Tuning an antibody against a bacterial antitoxin domain

The target is an antitoxin Xre/MbcA/ParS-like toxin-binding domain-containing protein from Pseudomonadaceae, possibly just one domain of it.

Target: MVRSASEIELIKAATDLFVGDEQRTAEWLNMPAKALNGRRPINMTNSDAELRLALDLIGRLQHGIFT

Starting antibody Fv: VH: EVQLVESGAEVKKPGSSVKVSCKASGDTSGEYFLSWVRQAPGQGLEWMGGIIAIANIVNYAQKFQGRVTITADESTSTAYMELSSLRSEDTAVYYCARLELRSSPTTPRSDVKEVWGQGTTVTVSS VL: QSALTQPASVSGSLGQSVTISCTGSSSYDIGSYVVSWYQQHPGKAPNLMIYDTNRPSGVSNRFSGSKSGNTASLTISGLQAEDEADYYCSSFTRLYTVVFGGGTKLTVL

Predicted complex (target, then binder):
Amino acid sequence: MVRSASEIELIKAATDLFVGDEQRTAEWLNMPAKALNGRRPINMTNSDAELRLALDLIGRLQHGIFT
Amino acid sequence: EVQLVESGAEVKKPGSSVKVSCKASGDTSGEYFLSWVRQAPGQGLEWMGGIIAIANIVNYAQKFQGRVTITADESTSTAYMELSSLRSEDTAVYYCARLELRSSPTTPRSDVKEVWGQGTTVTVSS
Amino acid sequence: QSALTQPASVSGSLGQSVTISCTGSSSYDIGSYVVSWYQQHPGKAPNLMIYDTNRPSGVSNRFSGSKSGNTASLTISGLQAEDEADYYCSSFTRLYTVVFGGGTKLTVL
């Protein structure tokens, strides 16, 4: 499967959030999140603005607990 | 400031289910991690699971996987824990605990806020 | 086997210092996890005393926390009668799971 640059960046950030757990990462990427206005994270790659929202959510989750 | 109030004590028969609620009041606008922790009489603290509702992240302790369901209703600021297939060893006080997540990496760790509910006693007996 | 091991009890005299340890098992490395300390008086909910190695606002400066290798430590200086309680360590993993230690009963002599 060929992935866009935005999809690759998002998957990499989410994978780091889940410490390399690929199954858990895939599950989260496909679950709607209220923080993303009910969108699935994996669908947030259609514009730079959408990608920023998803990456910012991942950043807040990391900062809020681990950094 | 946030306060957590849990639902009242429950007496249950083995094999049944219990659902405990945890209602937050005060400034509930922040992002949070909400845990359910139980304590059997004379025993230590045991984490059951937790939720970051706004991000749809839910995790359960392996011991309770398959028997526990944790949910949240953001419109009422209420979280729930449901434990099924109750046994006598499930007799415990059940606490909810809310850890406020830092909004920025520049927020000092000394600003951490965590509040606990008063605990809900669940007694399982035949 | 518990993932986090604490001594079952410790004691100290009024005005002295005590340290309570919390050690991860050989298969449970706490170095990258957030380790917290809780105080619990009988009949009450636990109260957060240390978050990682930081003291939350409002907690007495007699309480301090440290972590080195696979062991975290809570130190209580200037022991007072009200410090007599149960103390728990916890770890918060990068996979959003929490584990508690077995608890330590502190007796103030």
């Amino acid at each position: 499967m060929v992935r866009s640059a935005s999809e690759i960046e998002l998957i990499k950030a989410a994978t780091d959030l889940f410490v390399g757990d690929e199954q858990r990462t895939a599950e989260w990427l496909n679950m709607p999140a209220k923080a993303l206005n009910g969108r699935r994270p994996i669908n947030m790659t259609n514009s730079d603005a959408e990608l920023r929202l998803a990456l910012d959510l991942i950043g807040r989750l990391q900062h809020g607990i681990f950094t | 400031e946030v306060q957590l109030v849990e639902s009242g004590a429950e007496v249950k028969k083995p094999g049944s289910s219990v659902k405990v609620s945890c209602k937050a009041s005060g400034d509930t606008s922040g992002e949070y991690f909400l845990s359910w922790v139980r304590q059997a009489p004379g025993q230590g603290l045991e984490w059951m699971g937790g939720i970051i509702a706004i991000a749809n992240i839910v995790n359960y302790a392996q011991k309770f996987q398959g028997r526990v369901t944790i949910t949240a209703d953001e419109s009422t600021s209420t979280a729930y824990m449901e434990l099924s297939s109750l046994r006598s060893e499930d007799t415990a006080v059940y606490y909810c605990a809310r850890l406020e997540l830092r909004s920025s990496p520049t927020t000092p760790r000394s600003d951490v806020k965590e509040v606990w509910g008063q605990g809900t006693t669940v007694t399982v007996s035949s | 086997q518990s993932a986090l091991t604490q001594p079952a009890s410790v004691s100290g005299s009024l005005g002295q210092s005590v340290t309570i340890s919390c050690t991860g098992s050989s298969s449970y490395d706490i170095g990258s996890y957030v380790v917290s300390w809780y105080q619990q008086h009988p009949g009450k909910a636990p109260n957060l005393m240390i978050y990682d190695t930081n003291r939350p606002s409002g907690v007495s400066n007699r309480f301090s926390g440290s972590k080195s290798g696979n062991t975290a430590s809570l130190t209580i200086s200037g022991l007072q009668a009200e410090d007599e309680a149960d103390y728990y360590c916890s770890s918060f993993t990068r996979l959003y799971t929490v584990v508690f230690g077995g608890g330590t009963k502190l007796t103030v002599l």

The site combines helical residues, including Asp16, Phe18, Arg24, Trp28, Arg60 and Leu61, with loops spanning Met31 to Ala35 and Gly64 to Thr67. Target residues have no prefix. Antibody residues carry H: or L: for the heavy or light chain, each numbered sequentially.

Every structure and outcome here is a computed prediction, not a lab measurement. Each step mutates the parent, the best design so far, and is compared with it.

Problem 1. H:Asn56 touches Met31 and hydrogen-bonds to the Pro32 backbone, while H:Arg109 touches Thr67 and bonds to the Ile65 backbone. Would I regret ordering H:asparagine 56 to leucine with H:arginine 109 to serine?

Solution. Probably; predicted binding gets far worse, so the parent stays. No reliable pose emerges. Lost hydrogen bonds may be responsible, but neither mutation can be singled out.

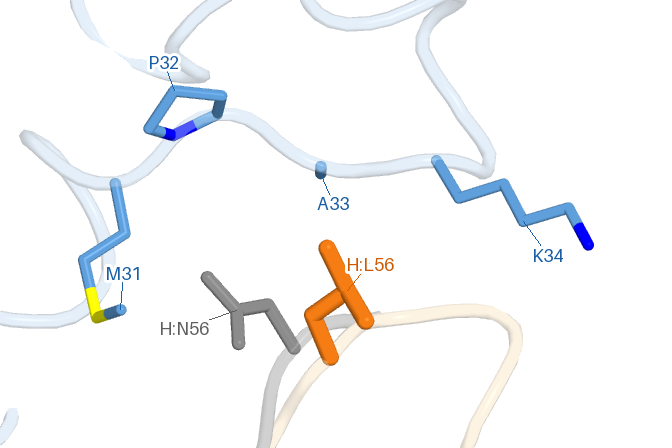
H:asparagine 56 to leucine, with the old side chain gray, the new one orange, and target residues Met31 through Lys34 blue. Each close-up shows one of several predicted models, with close polar atoms joined by dashes; some don't hold up in repeat predictions, and the text doesn't count them.

Problem 2. H:Ile54 lies against Lys34 and Ala35, bonding backbone to backbone, while H:Arg102 grazes Arg60, His63, Gly64 and Thr67. In which direction do H:isoleucine 54 to valine and H:arginine 102 to lysine push binding?

Solution. Upward, the prediction says, and the pair enters the parent. Valine keeps the same contacts and lysine settles against Phe66, while a few contacts shift elsewhere. This step alone cannot divide the credit.

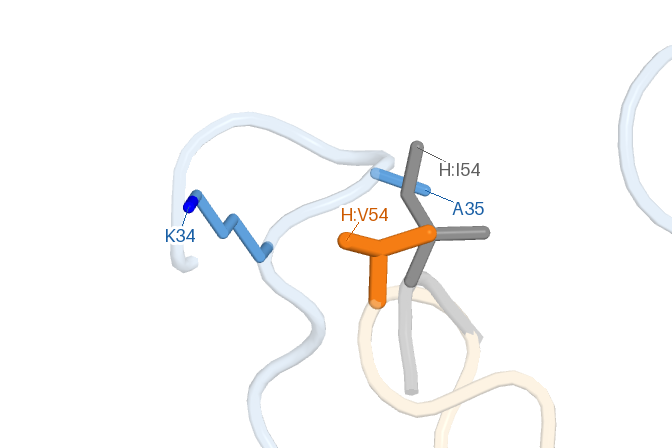
H:isoleucine 54 to valine, beside Lys34 and Ala35.

Problem 3. L:Tyr96 hydrogen-bonds to the Arg60 backbone and touches Leu61, Gly64 and Ile65. Claim: the L:tyrosine 96 to phenylalanine variant and the parent bind about equally. True or false?

Solution. True, as modelled, and the parent stays. The ring now meets Leu17, Phe18, Ile65 and Phe66, and this hydrophobic packing may offset the missing hydroxyl.

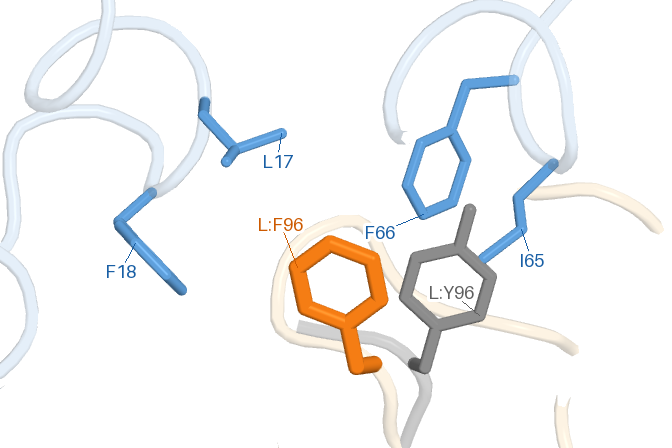
L:tyrosine 96 to phenylalanine among Leu17, Phe18, Ile65 and Phe66, with the parent overlaid on the new pose.

Problem 4. H:Ser103 brushes Arg60, while L:Arg94 hydrogen-bonds to the Asp16 backbone and touches Gln62. Pick the word for binding after H:serine 103 to lysine and L:arginine 94 to glutamate: stronger or weaker?

Solution. Weaker, by prediction, so both are dropped. Lysine finds no lasting partner, and glutamate only skims Leu61 and Gln62. Losing the bond and placing an acid near Asp16 could hurt, though the two mutations are not separated.

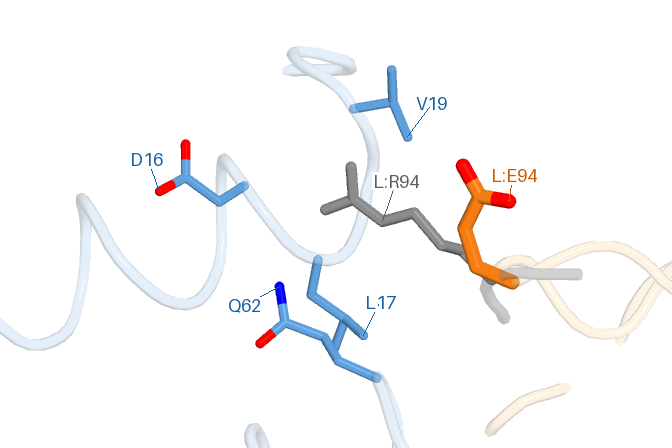
L:arginine 94 to glutamate, with Asp16, Leu17, Val19 and Gln62.

Problem 5. H:Val54 rests on Lys34 and Ala35 and pairs with their backbone. Would I regret ordering H:valine 54 to isoleucine?

Solution. Not really; computed binding is about unchanged, and valine stays. The contacts are identical, as suits an interaction made through the backbone. This suggests that H:Lys102 supplies the gain in step 2.

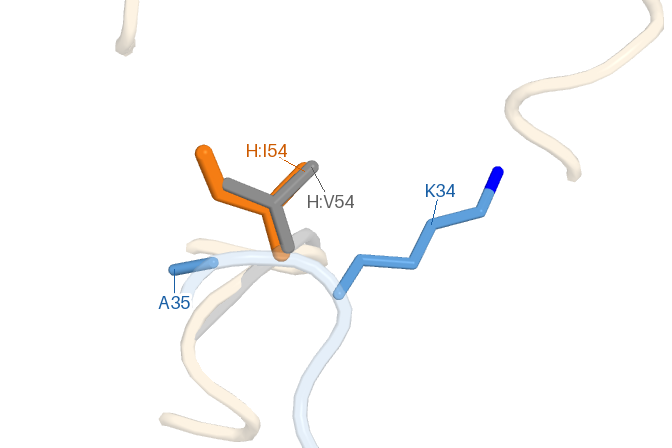
H:valine 54 to isoleucine, beside Lys34 and Ala35.

Problem 6. L:Tyr96 still bonds to the Arg60 backbone and contacts Leu61, Gly64 and Ile65. In which direction does L:tyrosine 96 to histidine push binding?

Solution. Nowhere much in the prediction, so tyrosine remains. Histidine touches Leu61 and hydrogen-bonds to its backbone, so one polar ring plausibly stands in for another.

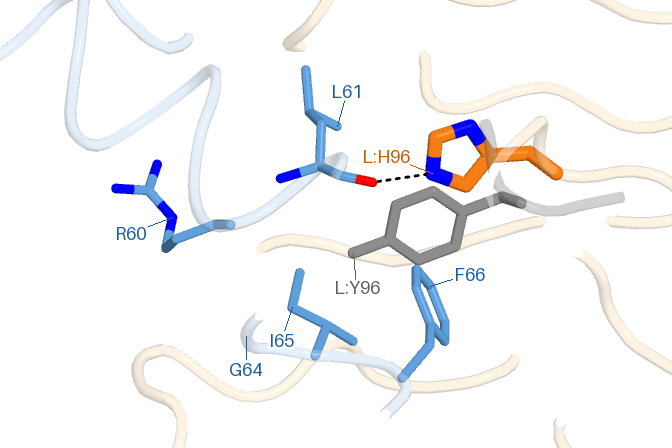
L:tyrosine 96 to histidine, with Arg60, Leu61 and Gly64 through Phe66.

Problem 7. L:Phe92 leans on Ile65. Claim: L:phenylalanine 92 to leucine leaves binding about equal. True or false?

Solution. False; the variant is predicted to bind better and becomes the parent. Leucine still meets Ile65. Among other shifts, H:Lys102 reaches Gly64 and L:Tyr51 bonds to the Ile65 backbone, while H:Leu101 leaves Ile65. The smaller side chain may let this target loop seat more comfortably.

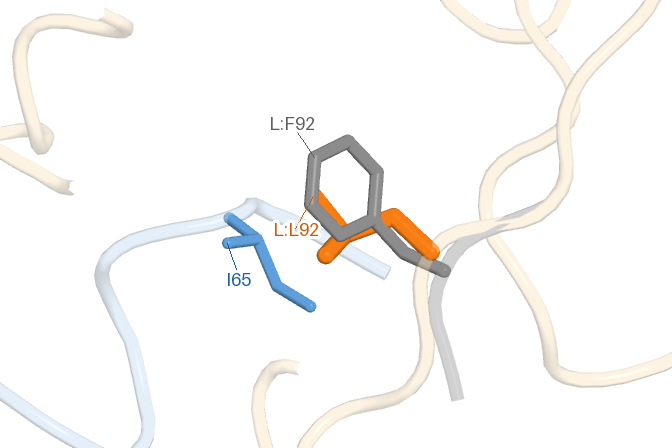
L:phenylalanine 92 to leucine beside Ile65, with the previous parent overlaid on the new pose.

Problem 8. In this parent, L:Tyr96 hydrogen-bonds to the Leu61 backbone and touches Leu61 and Ile65. Pick the word for binding after L:tyrosine 96 to phenylalanine: stronger or weaker?

Solution. Much weaker, as computed, and tyrosine stays. Phenylalanine contacts Leu17 and Ile65 but cannot make the bond. Hydrogen bonds from H:Asn56 to Met31 and H:Lys102 to Gly64 also vanish. Compared with step 3, the hydroxyl seems to matter more once L:Leu92 is present.

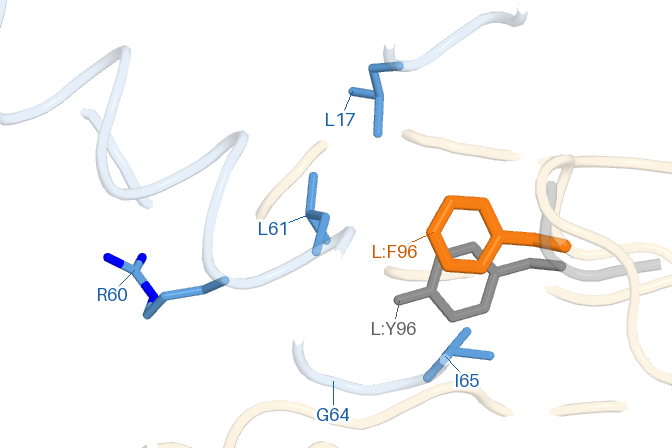
L:tyrosine 96 to phenylalanine, with Leu17, Arg60, Leu61, Gly64 and Ile65.

Problem 9. H:Asn59, in CDR-H2, hydrogen-bonds to Arg24. Would I regret ordering H:asparagine 59 to aspartate?

Solution. Probably; predicted binding falls sharply, and the parent stands. Aspartate forms a salt bridge with Arg24, while H:Asn56 loses its bond to the Met31 backbone. These contacts do not readily explain so large a drop.

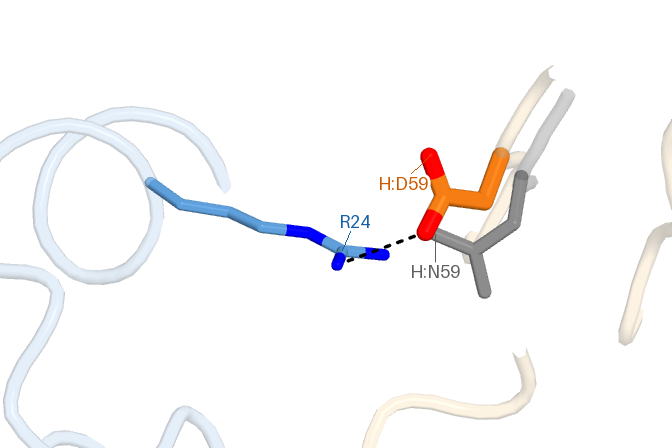
H:asparagine 59 to aspartate, beside Arg24.

Problem 10. H:Ala55 sits against Leu61, and its backbone hydrogen-bonds to Trp28. In which direction does H:alanine 55 to leucine push binding?

Solution. Steeply downward in the prediction, so alanine stays. There is no trustworthy pose to inspect, but leucine probably needs more room than this close approach allows.

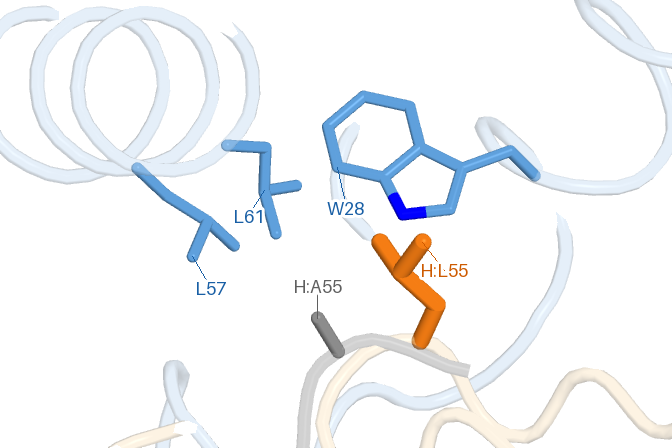
H:alanine 55 to leucine, with Trp28, Leu57 and Leu61.

Problem 11. L:Leu95, in CDR-L3, covers Phe18 and Val19. Claim: the L:leucine 95 to proline variant and the parent bind about equally. True or false?

Solution. True, by prediction, and leucine is kept. Proline retains only Phe18. The heavy chain loses contacts with Gly64, but L:Tyr51 bonds to that residue's backbone and L:Arg94 reaches Ile65, perhaps balancing the losses.

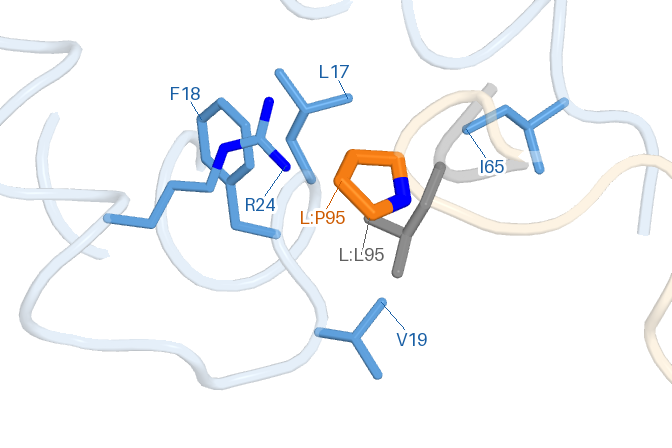
L:leucine 95 to proline, with Leu17, Phe18, Val19, Arg24 and Ile65.

Problem 12. H:Ile57 nestles against Phe18 and Leu61. Pick the word for binding after H:isoleucine 57 to tryptophan: stronger or weaker?

Solution. Far weaker, as modelled, and the mutation is discarded. The antibody cannot be placed with confidence. The bulky indole likely overfills this hydrophobic patch.

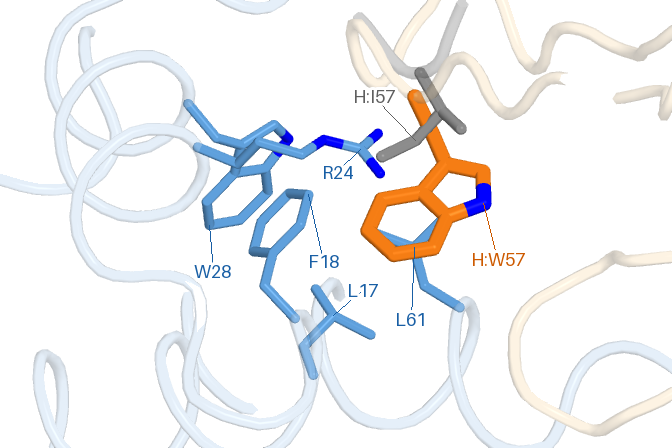
H:isoleucine 57 to tryptophan, with Leu17, Phe18, Arg24, Trp28 and Leu61.

Problem 13. H:Glu31, in CDR-H1, forms a salt bridge with Arg60. Would I regret ordering H:glutamate 31 to isoleucine?

Solution. No, predicted binding improves, making this the parent. Isoleucine packs against Arg60, H:Leu101 gains Leu61 and Ile65, and H:Lys102 bonds to the Phe66 backbone. Arginine has a hydrocarbon stalk, and covering it may be worth more than a salt bridge that competes with water.

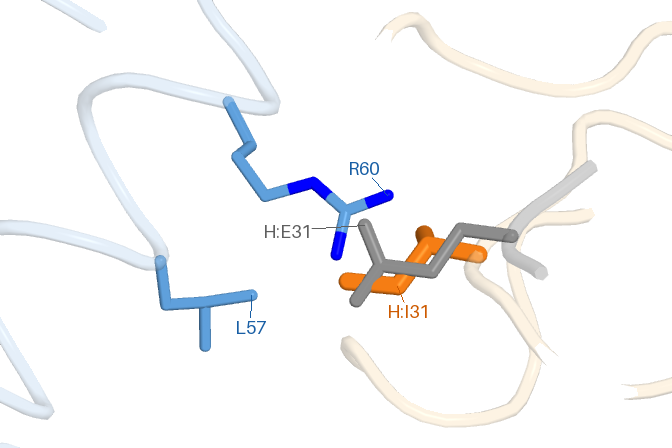
H:glutamate 31 to isoleucine, beside Leu57 and Arg60.

Problem 14. H:Asn56 touches Met31 and hydrogen-bonds to the backbone of Met31 and Pro32. In which direction does H:asparagine 56 to methionine push binding?

Solution. Downward, as computed, so asparagine stays. Methionine touches Met31 and Ala33 but makes neither bond, and L:Arg94 loses its bond to the Asp16 backbone. The target loop appears to want a polar partner, consistent with step 1.

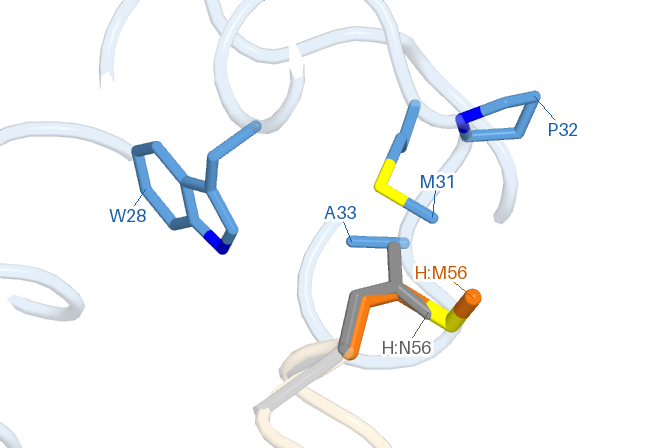
H:asparagine 56 to methionine, with Trp28, Met31, Pro32 and Ala33.

Problem 15. H:Ile31 rests against Arg60. Claim: H:isoleucine 31 to leucine leaves binding about equal. True or false?

Solution. True, in the prediction, and isoleucine remains. Leucine reaches both Leu57 and Arg60, while H:Leu101 and L:Tyr51 give up some packing. Either branched hydrophobic residue seems to serve.

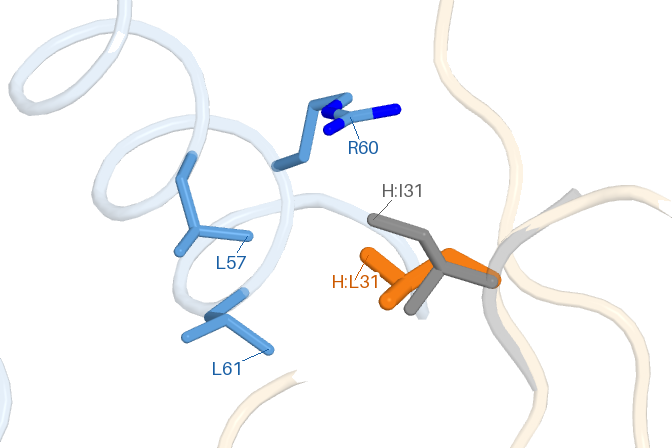
H:isoleucine 31 to leucine, with Leu57, Arg60 and Leu61.

Problem 16. With H:Ile31 in the parent, L:Tyr96 still bonds to the Leu61 backbone and contacts Leu61 and Ile65. Pick the word for binding after L:tyrosine 96 to phenylalanine: stronger or weaker?

Solution. Much weaker, by prediction, so the parent holds. The ring keeps both packing partners but loses its hydrogen bond, and H:Asn56 and H:Lys102 each lose one too. As in step 8, the hydroxyl likely steadies the arrangement adopted with L:Leu92.

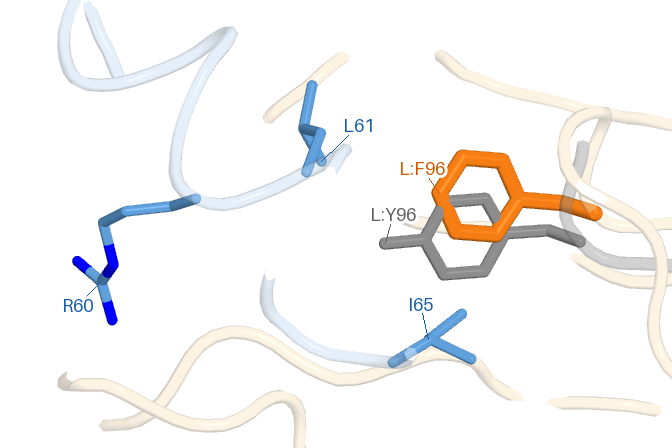
L:tyrosine 96 to phenylalanine, with Arg60, Leu61 and Ile65.

The best design comes from step 13. It carries H:glutamate 31 to isoleucine, H:isoleucine 54 to valine, H:arginine 102 to lysine and L:phenylalanine 92 to leucine. Its interface is confidently modelled, and it is predicted to bind far better than the start.

Final design: VH: EVQLVESGAEVKKPGSSVKVSCKASGDTSGIYFLSWVRQAPGQGLEWMGGIIAVANIVNYAQKFQGRVTITADESTSTAYMELSSLRSEDTAVYYCARLELKSSPTTPRSDVKEVWGQGTTVTVSS VL: QSALTQPASVSGSLGQSVTISCTGSSSYDIGSYVVSWYQQHPGKAPNLMIYDTNRPSGVSNRFSGSKSGNTASLTISGLQAEDEADYYCSSLTRLYTVVFGGGTKLTVL

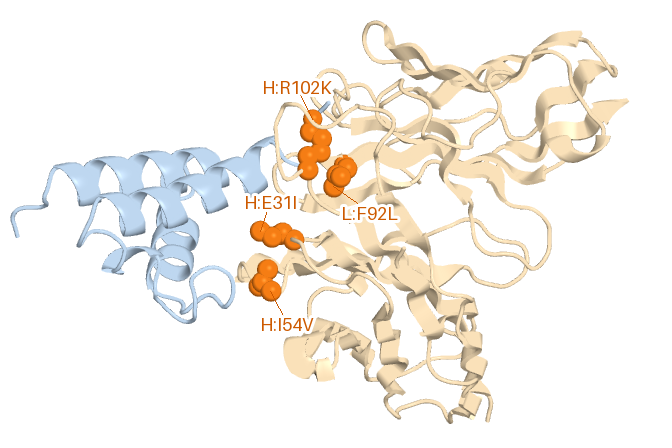
The final complex, with the target pale blue, the antibody pale orange, and side chains that differ from the start as orange spheres.

So what does this target want? In CDR-H2, the predictions favor a close fit: valine or isoleucine at H:54 along Lys34 and Ala35, small H:Ala55 by Trp28 and Leu61, and H:Ile57 on Phe18. Neutral amides supply hydrogen bonds, from H:Asn56 to the Met31 and Pro32 backbone and from H:Asn59 to Arg24.

From Arg60 to Thr67, they favor isoleucine or leucine at H:31, leucine at L:92 and probably lysine at H:102. Alongside L:Leu92, L:Tyr96 should keep its hydroxyl for the Leu61 backbone. L:Arg94 near Asp16 also looks worth keeping, though it is only changed in a pair, while L:95 accepts leucine or proline against Phe18.

The predictions argue against extra bulk at H:55 or H:57, aspartate at H:59, and trading the hydrogen bonds of H:56 or L:96 for hydrophobic contact alone.